# Minibinder mutations against the DNA translocase FtsK

The target is the DNA translocase FtsK from Cytobacillus firmus, and the sequence used here may cover just one domain of it.

Target sequence: MRRITKSVANERYVEGQQVVIDEQTASISLLQRRLRIGFISAVMIMDRMEEEGVVGPYNGPLPREVLVKKHRSDN

Starting minibinder, 82 residues: DDYAEQFKAVKGDPQAALKFIVDAVNAANRDDLIELLKVLVKHISGPLQEHLAEILRDVEAGGDLEEDKQLVKDTVEDVVNN

A model of the two together, with the target as the first chain:
């Protein structure tokens, strides 16, 4: 894994997590487009979200589940 | 255009697979890209399958063809070169 890819994934993780939770969509394409990052960086962010219980496991060609609900305590 | 047979012929050689996919994507209209992506999703596993399936759904829904084509190429290049 290239150092630049891992650094991007670490730097953009919090933003990536927020995007996934806000959209309620665990999508690699969404991460790439919103964060303007490459595929491997988006996969690393997704893997970390899985480890932390934010998203479900790899589900074949089907979307993963988002396991953390959108923040709604403010209203 | 038998993408399934062509892909199977190069599947074990990452550089040949990359060339096949890039060339096929560059030449594809929307229907071609849908067919190509269906073949790839069927024969690939892991996060790449997940991502290509997402792109396939966007192409089928009428998403921006050139953007989706570029995303496929960038993704496969990233996988092969990393």

The site on the target has a hydrophobic patch (I28, F39, I40, V43), a polar stretch (S27, S29, Q32, R33) and a loop running from Y58 to R64. The binder meets it mainly with its fourth and fifth helices.

All structures and binding outcomes here are computational predictions, not measurements. Each step mutates the current lead, meaning the best design up to that point, beginning with the starting minibinder.

## Step 1: L48A and I55V

With L48A and I55V, predicted binding drops. Binder L48 rests against target F39, while binder I55 has no consistent target contact. The variant cannot be placed reliably on the target. Shortening both side chains may reduce hydrophobic contact with F39 or loosen the binder's own packing. The starting design remains the current lead.

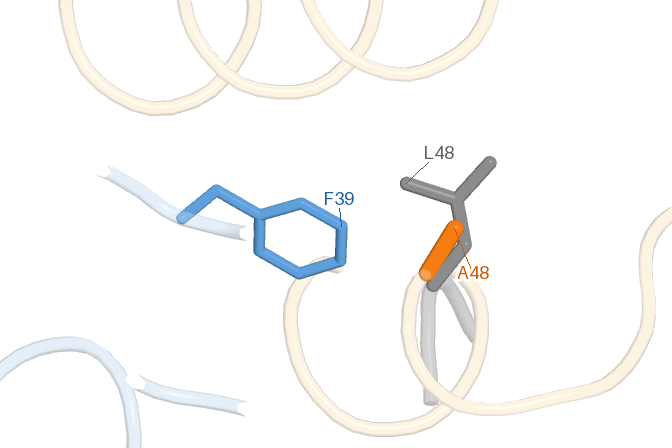
L48A beside target F39, with the old side chain in gray, the new one in orange and the target in blue. Each close-up shows one of several predicted models, with close polar atoms joined by dashes; the description keeps to bonds found in a majority of the models.

## Step 2: E50Q and D78W

The binder carrying E50Q and D78W is predicted to fall far short of the current lead. Binder E50 forms a salt bridge with target R64, and binder D78 hydrogen-bonds to the backbone of target F39 and I40. No dependable complex emerges for the variant. Each mutation removes a well-partnered carboxylate, so either could be responsible, and neither is kept.

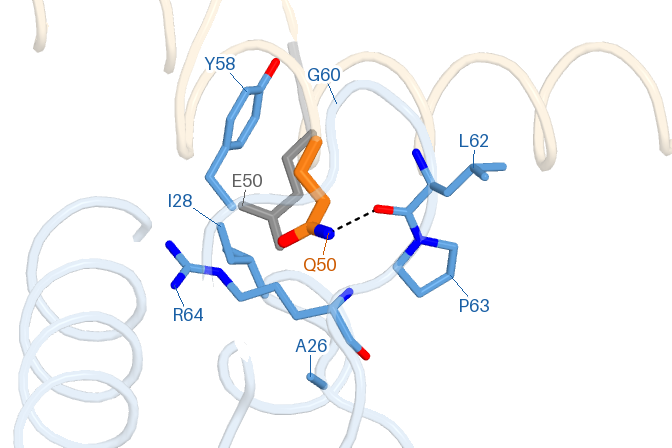
E50Q with nearby target residues, including I28, Y58 and R64.

## Step 3: A53V and N82Y

A53V and N82Y send computed binding down relative to the current lead. Binder A53 sits against target P61, and the terminal N82 only grazes target R2 and I40. The variant's position is uncertain. Branched valine may crowd the proline, and it also suits a helix less well than alanine. The pair is dropped.

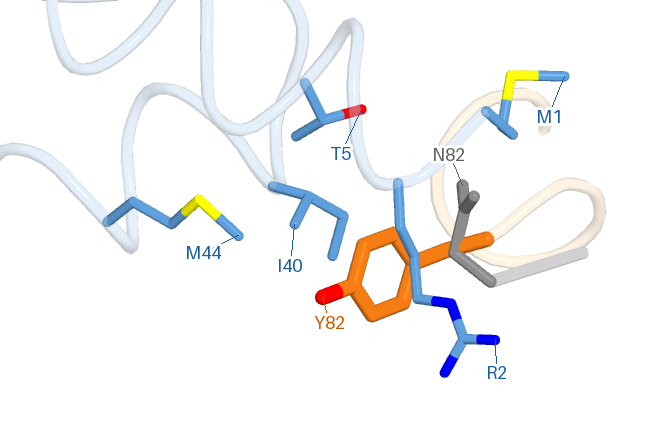
N82Y with target M1, R2, T5, I40 and M44.

## Step 4: G46Y and P47R

Against the current lead, the G46Y and P47R variant loses heavily on predicted affinity. The backbone of binder G46 hydrogen-bonds to target Y58, and binder P47 lies against target V43. The new contacts cannot be established. Glycine and proline have unusual backbone preferences, so replacing them may distort the entry into helix 4. Both original residues stay.

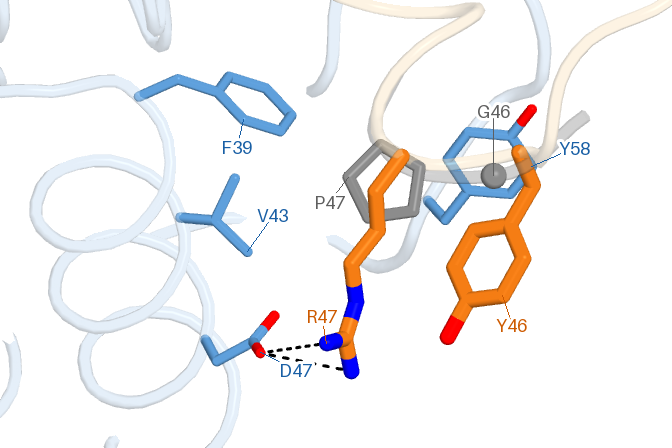
G46Y and P47R with target F39, V43, D47 and Y58.

## Step 5: G46S and R57Y

G46S with R57Y is likely a major setback. Binder G46 bonds to target Y58, while binder R57 hydrogen-bonds to the backbone of target P61 and leans on P63. The variant has no trustworthy placement. Serine may restrict the binder's loop, or rigid tyrosine may miss the carbonyl that flexible arginine reaches. The current lead stands.

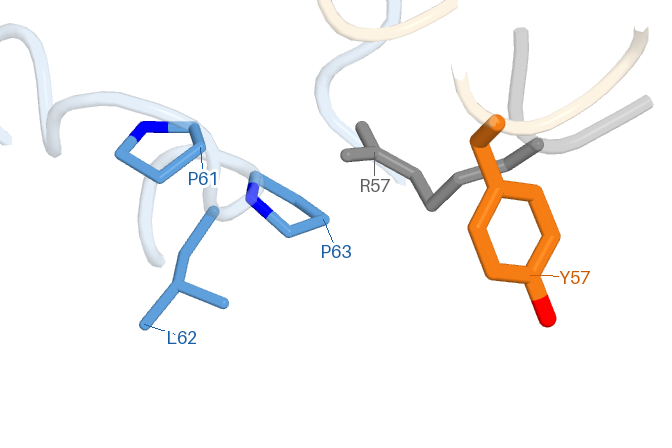
R57Y beside target P61, L62 and P63.

## Step 6: E50K and N82E

Given E50K and N82E, the binder is expected to bind much more weakly. Binder E50 nestles among target I28, Y58 and R64, whereas binder N82 is peripheral. Lysine would put a positive charge near R64 in place of a salt bridge. That is a plausible cause, though there is no reliable structure to confirm it. Neither mutation is retained.

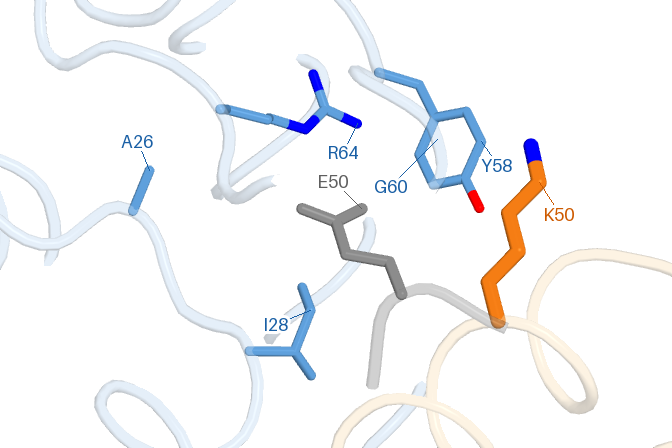
E50K with target A26, I28, Y58, G60 and R64.

## Step 7: L71W and D78Y

With L71W and D78Y, modelled binding falls. Binder L71 only brushes target S29, Q32 and R33, while binder D78 bonds to the backbone of target F39 and I40. How the variant would sit is unclear. Tryptophan may be too bulky beside the polar stretch, and tyrosine probably cannot reproduce aspartate's compact bonding geometry. Both are discarded.

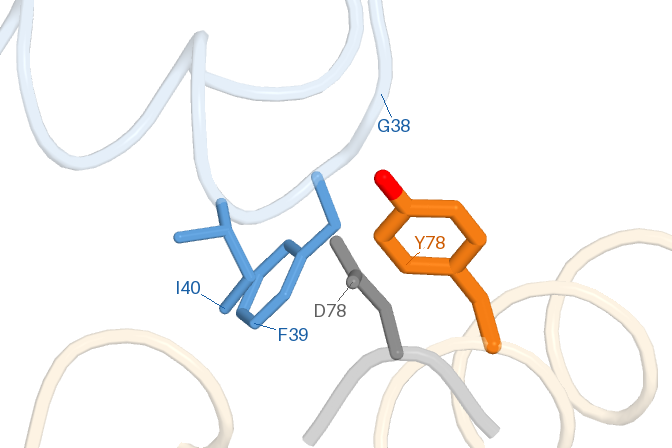
D78Y beside target G38, F39 and I40.

## Step 8: H51N and D68L

The binder carrying H51N and D68L is predicted to outperform the current lead by a wide margin. Binder H51 contacts target I28, S29 and F39 and hydrogen-bonds to S29 and Q32. The smaller N51 keeps the contacts with I28, F39 and Q32 and bonds to the backbone of S29. Binder T75 also gains a hydrogen bond to target Q32, which suggests a better fit between the surfaces.

Binder position 68 only skims target R33 before and after, but its share of the gain cannot be separated out. This variant becomes the current lead.

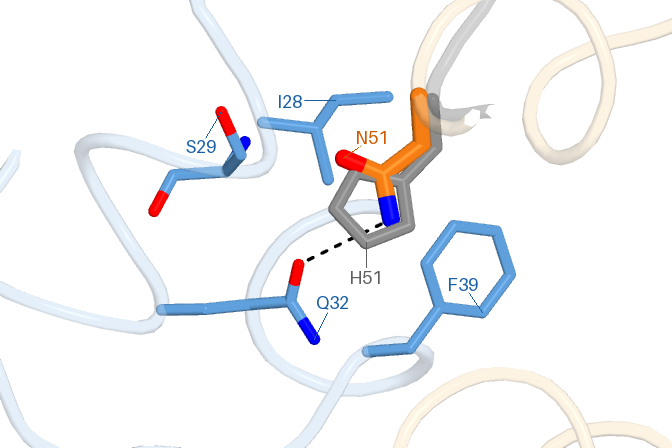
H51N with target I28, S29, Q32 and F39.

## Step 9: E50S and E54D

E50S and E54D put predicted binding below that of the current lead. Binder S50 still touches target Y58 but gives up I28 and the R64 salt bridge. Binder E54 bonds to target S27, S29 and the backbone of I28 and S29, whereas D54 here keeps only the bond to S27. Both shorter side chains appear to lack reach in this setting, and the pair is not adopted.

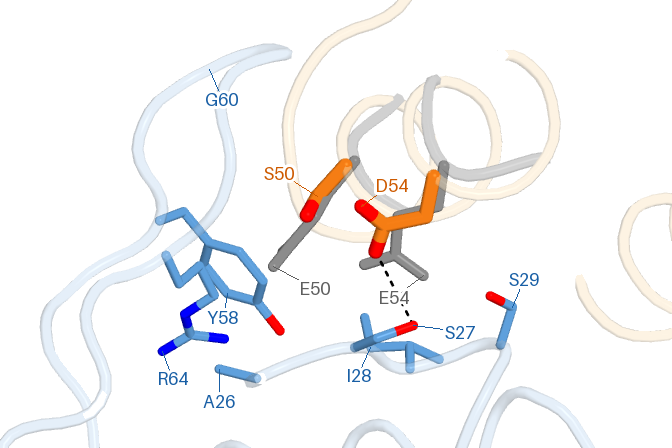
E50S and E54D with target residues including S27, I28, S29, Y58 and R64.

## Step 10: Q49V and D58E

Against the current lead, the Q49V and D58E variant loses a great deal of computed affinity. Binder Q49 hydrogen-bonds to target Y58 and rests on P61, but valine has no polar group and scarcely reaches that loop. Binder position 58 forms a salt bridge with target R33 as either acid, making Q49V the likelier cause. Neither is kept.

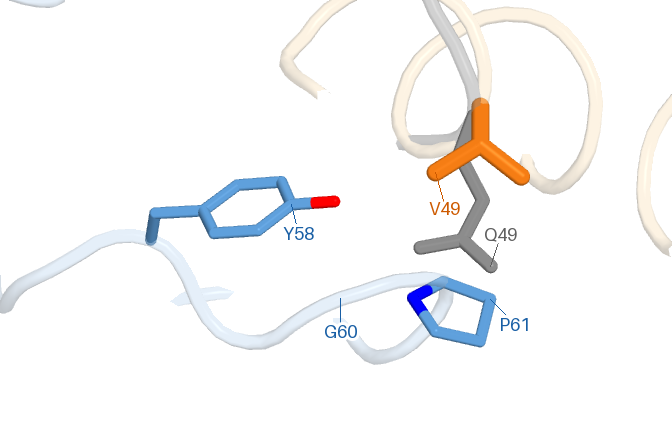
Q49V beside target Y58, G60 and P61.

## Step 11: R57L and N82Y

R57L with N82Y is likely a setback. Binder L57 loses arginine's hold on target P61 and P63. Binder Y82, unlike the loosely placed asparagine, lies against target R2, T5, I40 and M44 and bonds to R2 through its own backbone. The added contact at the chain end may not make up for releasing the loop. The current lead is unchanged.

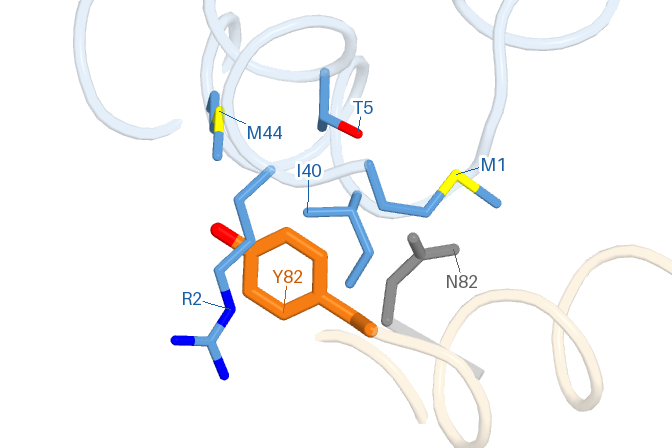
N82Y among target M1, R2, T5, I40 and M44.

## Step 12: A53Y and D78W

Given A53Y and D78W, the binder is expected to bind far worse. Binder W78 still touches target I40 but loses aspartate's bonds to the F39 and I40 backbone. Binder Y53 extends from target P61 onto G60, yet binder G46, Q49 and E50 lose contacts with that loop, as though the ring displaces it. New packing by binder E54 on target I28 and by binder L71 on target S29 apparently does not compensate. The pair is dropped.

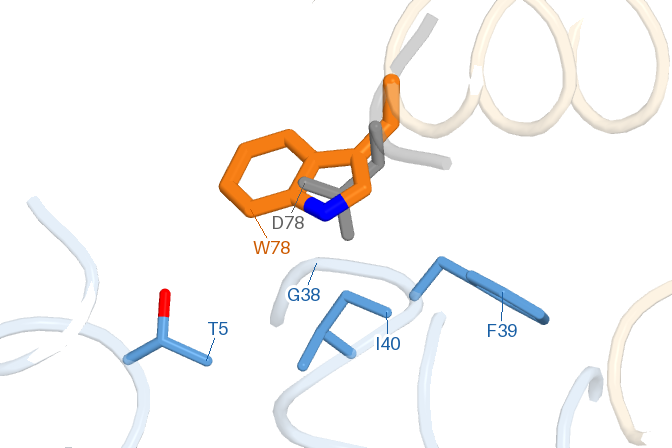
D78W with target T5, G38, F39 and I40.

## Step 13: A53L and E67Q

A53L and E67Q lower modelled binding relative to the current lead. Binder L53 trades alanine's packing against target P61 for a glancing contact with the loop. Binder G46 loses its bond to target Y58 and binder Q49 leaves P61, although binder E54 gains contact with target I28. Binder position 67 hardly meets target R33 either way, so crowding at 53 seems the better explanation. Neither mutation carries forward.

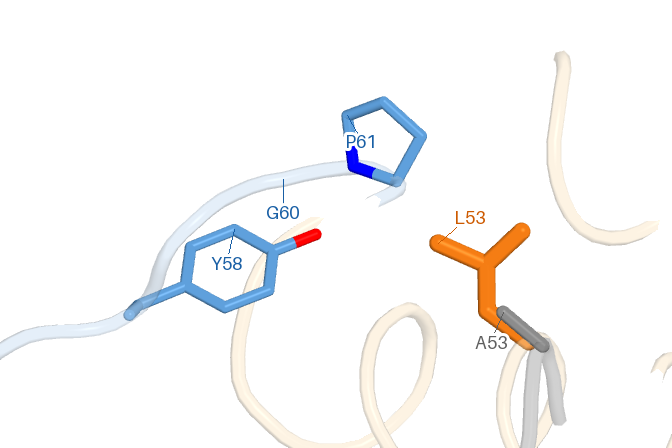
A53L beside target Y58, G60 and P61.

## Step 14: E50Y and A53K

Against the current lead, the E50Y and A53K variant loses badly on predicted affinity. It removes the binder's acidic partner for target R64 and puts a long, positive side chain where alanine meets target P61. No reliable bound arrangement is found, so lost charge pairing and crowding are only possible explanations. The current lead stays.

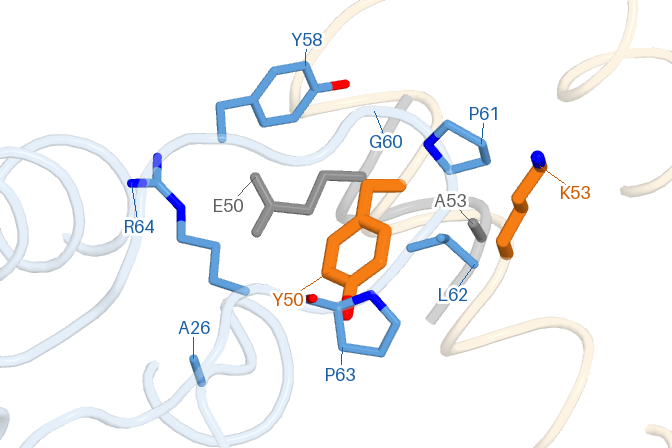
E50Y and A53K with target residues including Y58, P61 and R64.

## Step 15: Q49F and V79A

Q49F with V79A is likely a large setback. Binder F49 lies against target G60 and P61 but cannot make glutamine's hydrogen bond to Y58. Binder A79 still touches target F39, though alanine offers less hydrophobic surface than valine. Binder E50 and R57 also stop packing against target R64 and P63, respectively, suggesting a looser hold on the loop. Both mutations are set aside.

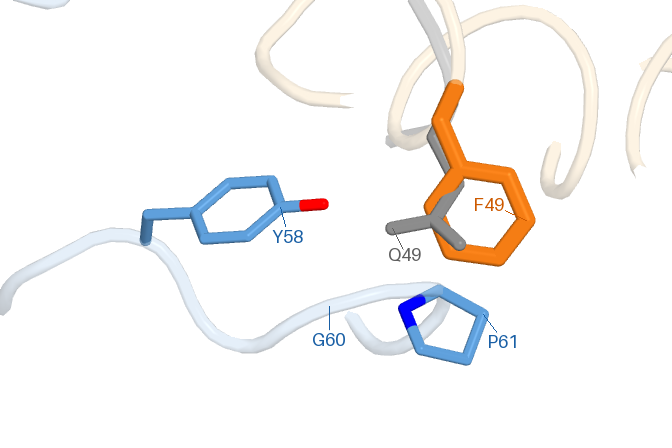
Q49F beside target Y58, G60 and P61.

## Step 16: N51G and E54D

With N51G and E54D, predicted binding rises. Binder G51 gives up asparagine's hydrogen bonds and only grazes target I28 and F39. Binder D54 still rests on target S27 and bonds to the I28 backbone, but loses glutamate's other hydrogen bonds. Meanwhile, target S29 gains a hydrogen bond from binder D58 and packing from binder L71.

The direct losses do not explain the gain, but smaller residues may let their neighbours settle closer. Since E54D also appears in the unfavourable step 9, it cannot be called helpful on its own. The variant becomes the current lead.

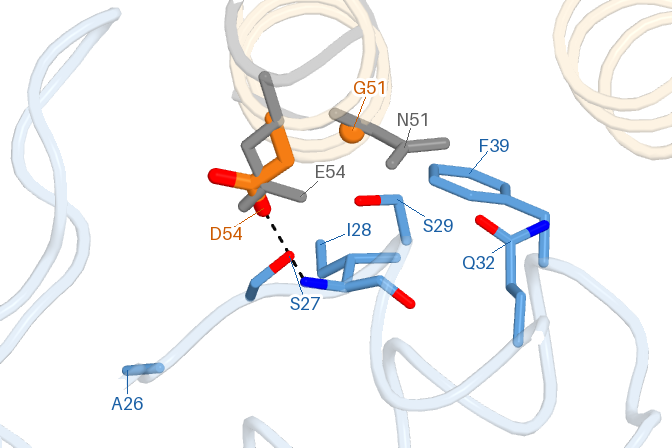
N51G and E54D with target A26, S27, I28, S29, Q32 and F39.

## Step 17: I55L and N81M

The binder carrying I55L and N81M is predicted to roughly match the current lead. Binder L55 presses against target S29, which isoleucine only brushes, but binder L71 loses its own contact there, so the changes may cancel. Binder position 81 has no lasting target contact as either residue. The current lead is retained.

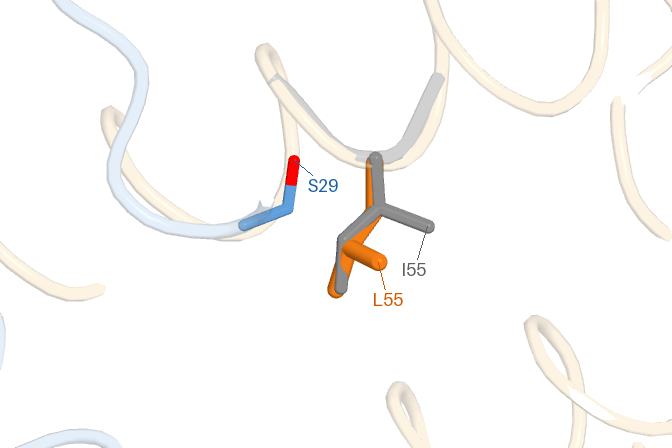
I55L beside target S29.

## Step 18: Q49R and D58E

Given Q49R and D58E, the binder is expected to bind worse. Binder R49 loses glutamine's hydrogen bond to target Y58 and its packing against G60 and P61, and binder G46 also lets go of Y58. Binder E58 preserves aspartate's links to target S29 and R33, and binder E67 gains contact with R33. The losses point to position 49, although D58E is never tested alone. Neither mutation is kept.

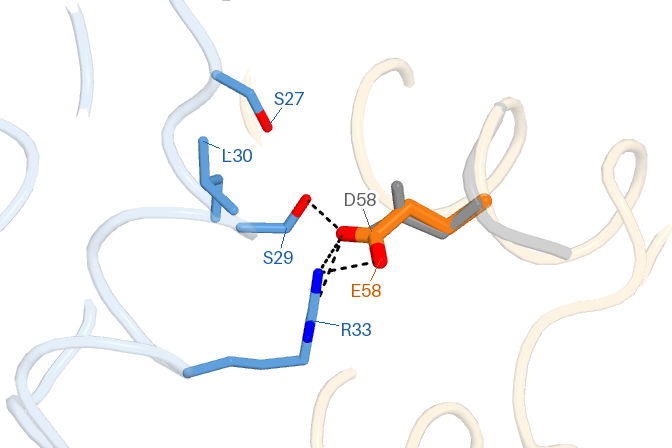
D58E with target S27, S29, L30 and R33.

## The final design

The best design overall comes from step 16 and differs from the start by H51G, E54D and D68L. It is predicted to bind far better than the starting minibinder, and its interface is modelled with confidence.

Final sequence: DDYAEQFKAVKGDPQAALKFIVDAVNAANRDDLIELLKVLVKHISGPLQEGLADILRDVEAGGDLEELKQLVKDTVEDVVNN

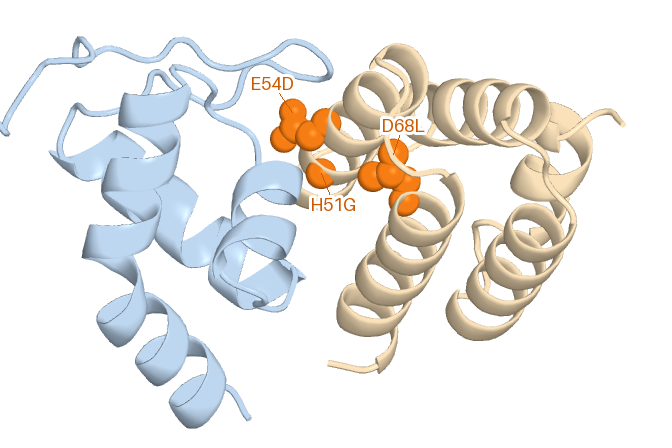
The whole final complex, with the target in pale blue, the binder in pale orange and the side chains that differ from the start as orange spheres.

## What this target wants from a binder

Every step changes two residues, so preferences at single positions are inferences. Along the target's Y58 to R64 loop, the predictions favor binder G46 and Q49 for hydrogen bonds to Y58, an acidic E50 opposite R64, a small A53 against P61, and R57 reaching the P61 backbone.

At the polar stretch, they favor a very small residue at binder position 51, together with D54 at the target's I28 backbone and an acid at binder position 58 spanning target S29 and R33. Binder L71 covers this stretch, and binder T75 bonds to target Q32. On the hydrophobic patch, binder P47 meets target V43, binder T75 and V79 meet target F39, and a compact D78 bonds to the backbone of F39 and I40.

The predictions argue against enlarging binder position 53, removing the acid at 50, putting aromatics at 78, or replacing G46, Q49 or R57. They favor keeping the polar anchors and leaving room at position 51 over adding bulk for extra contact.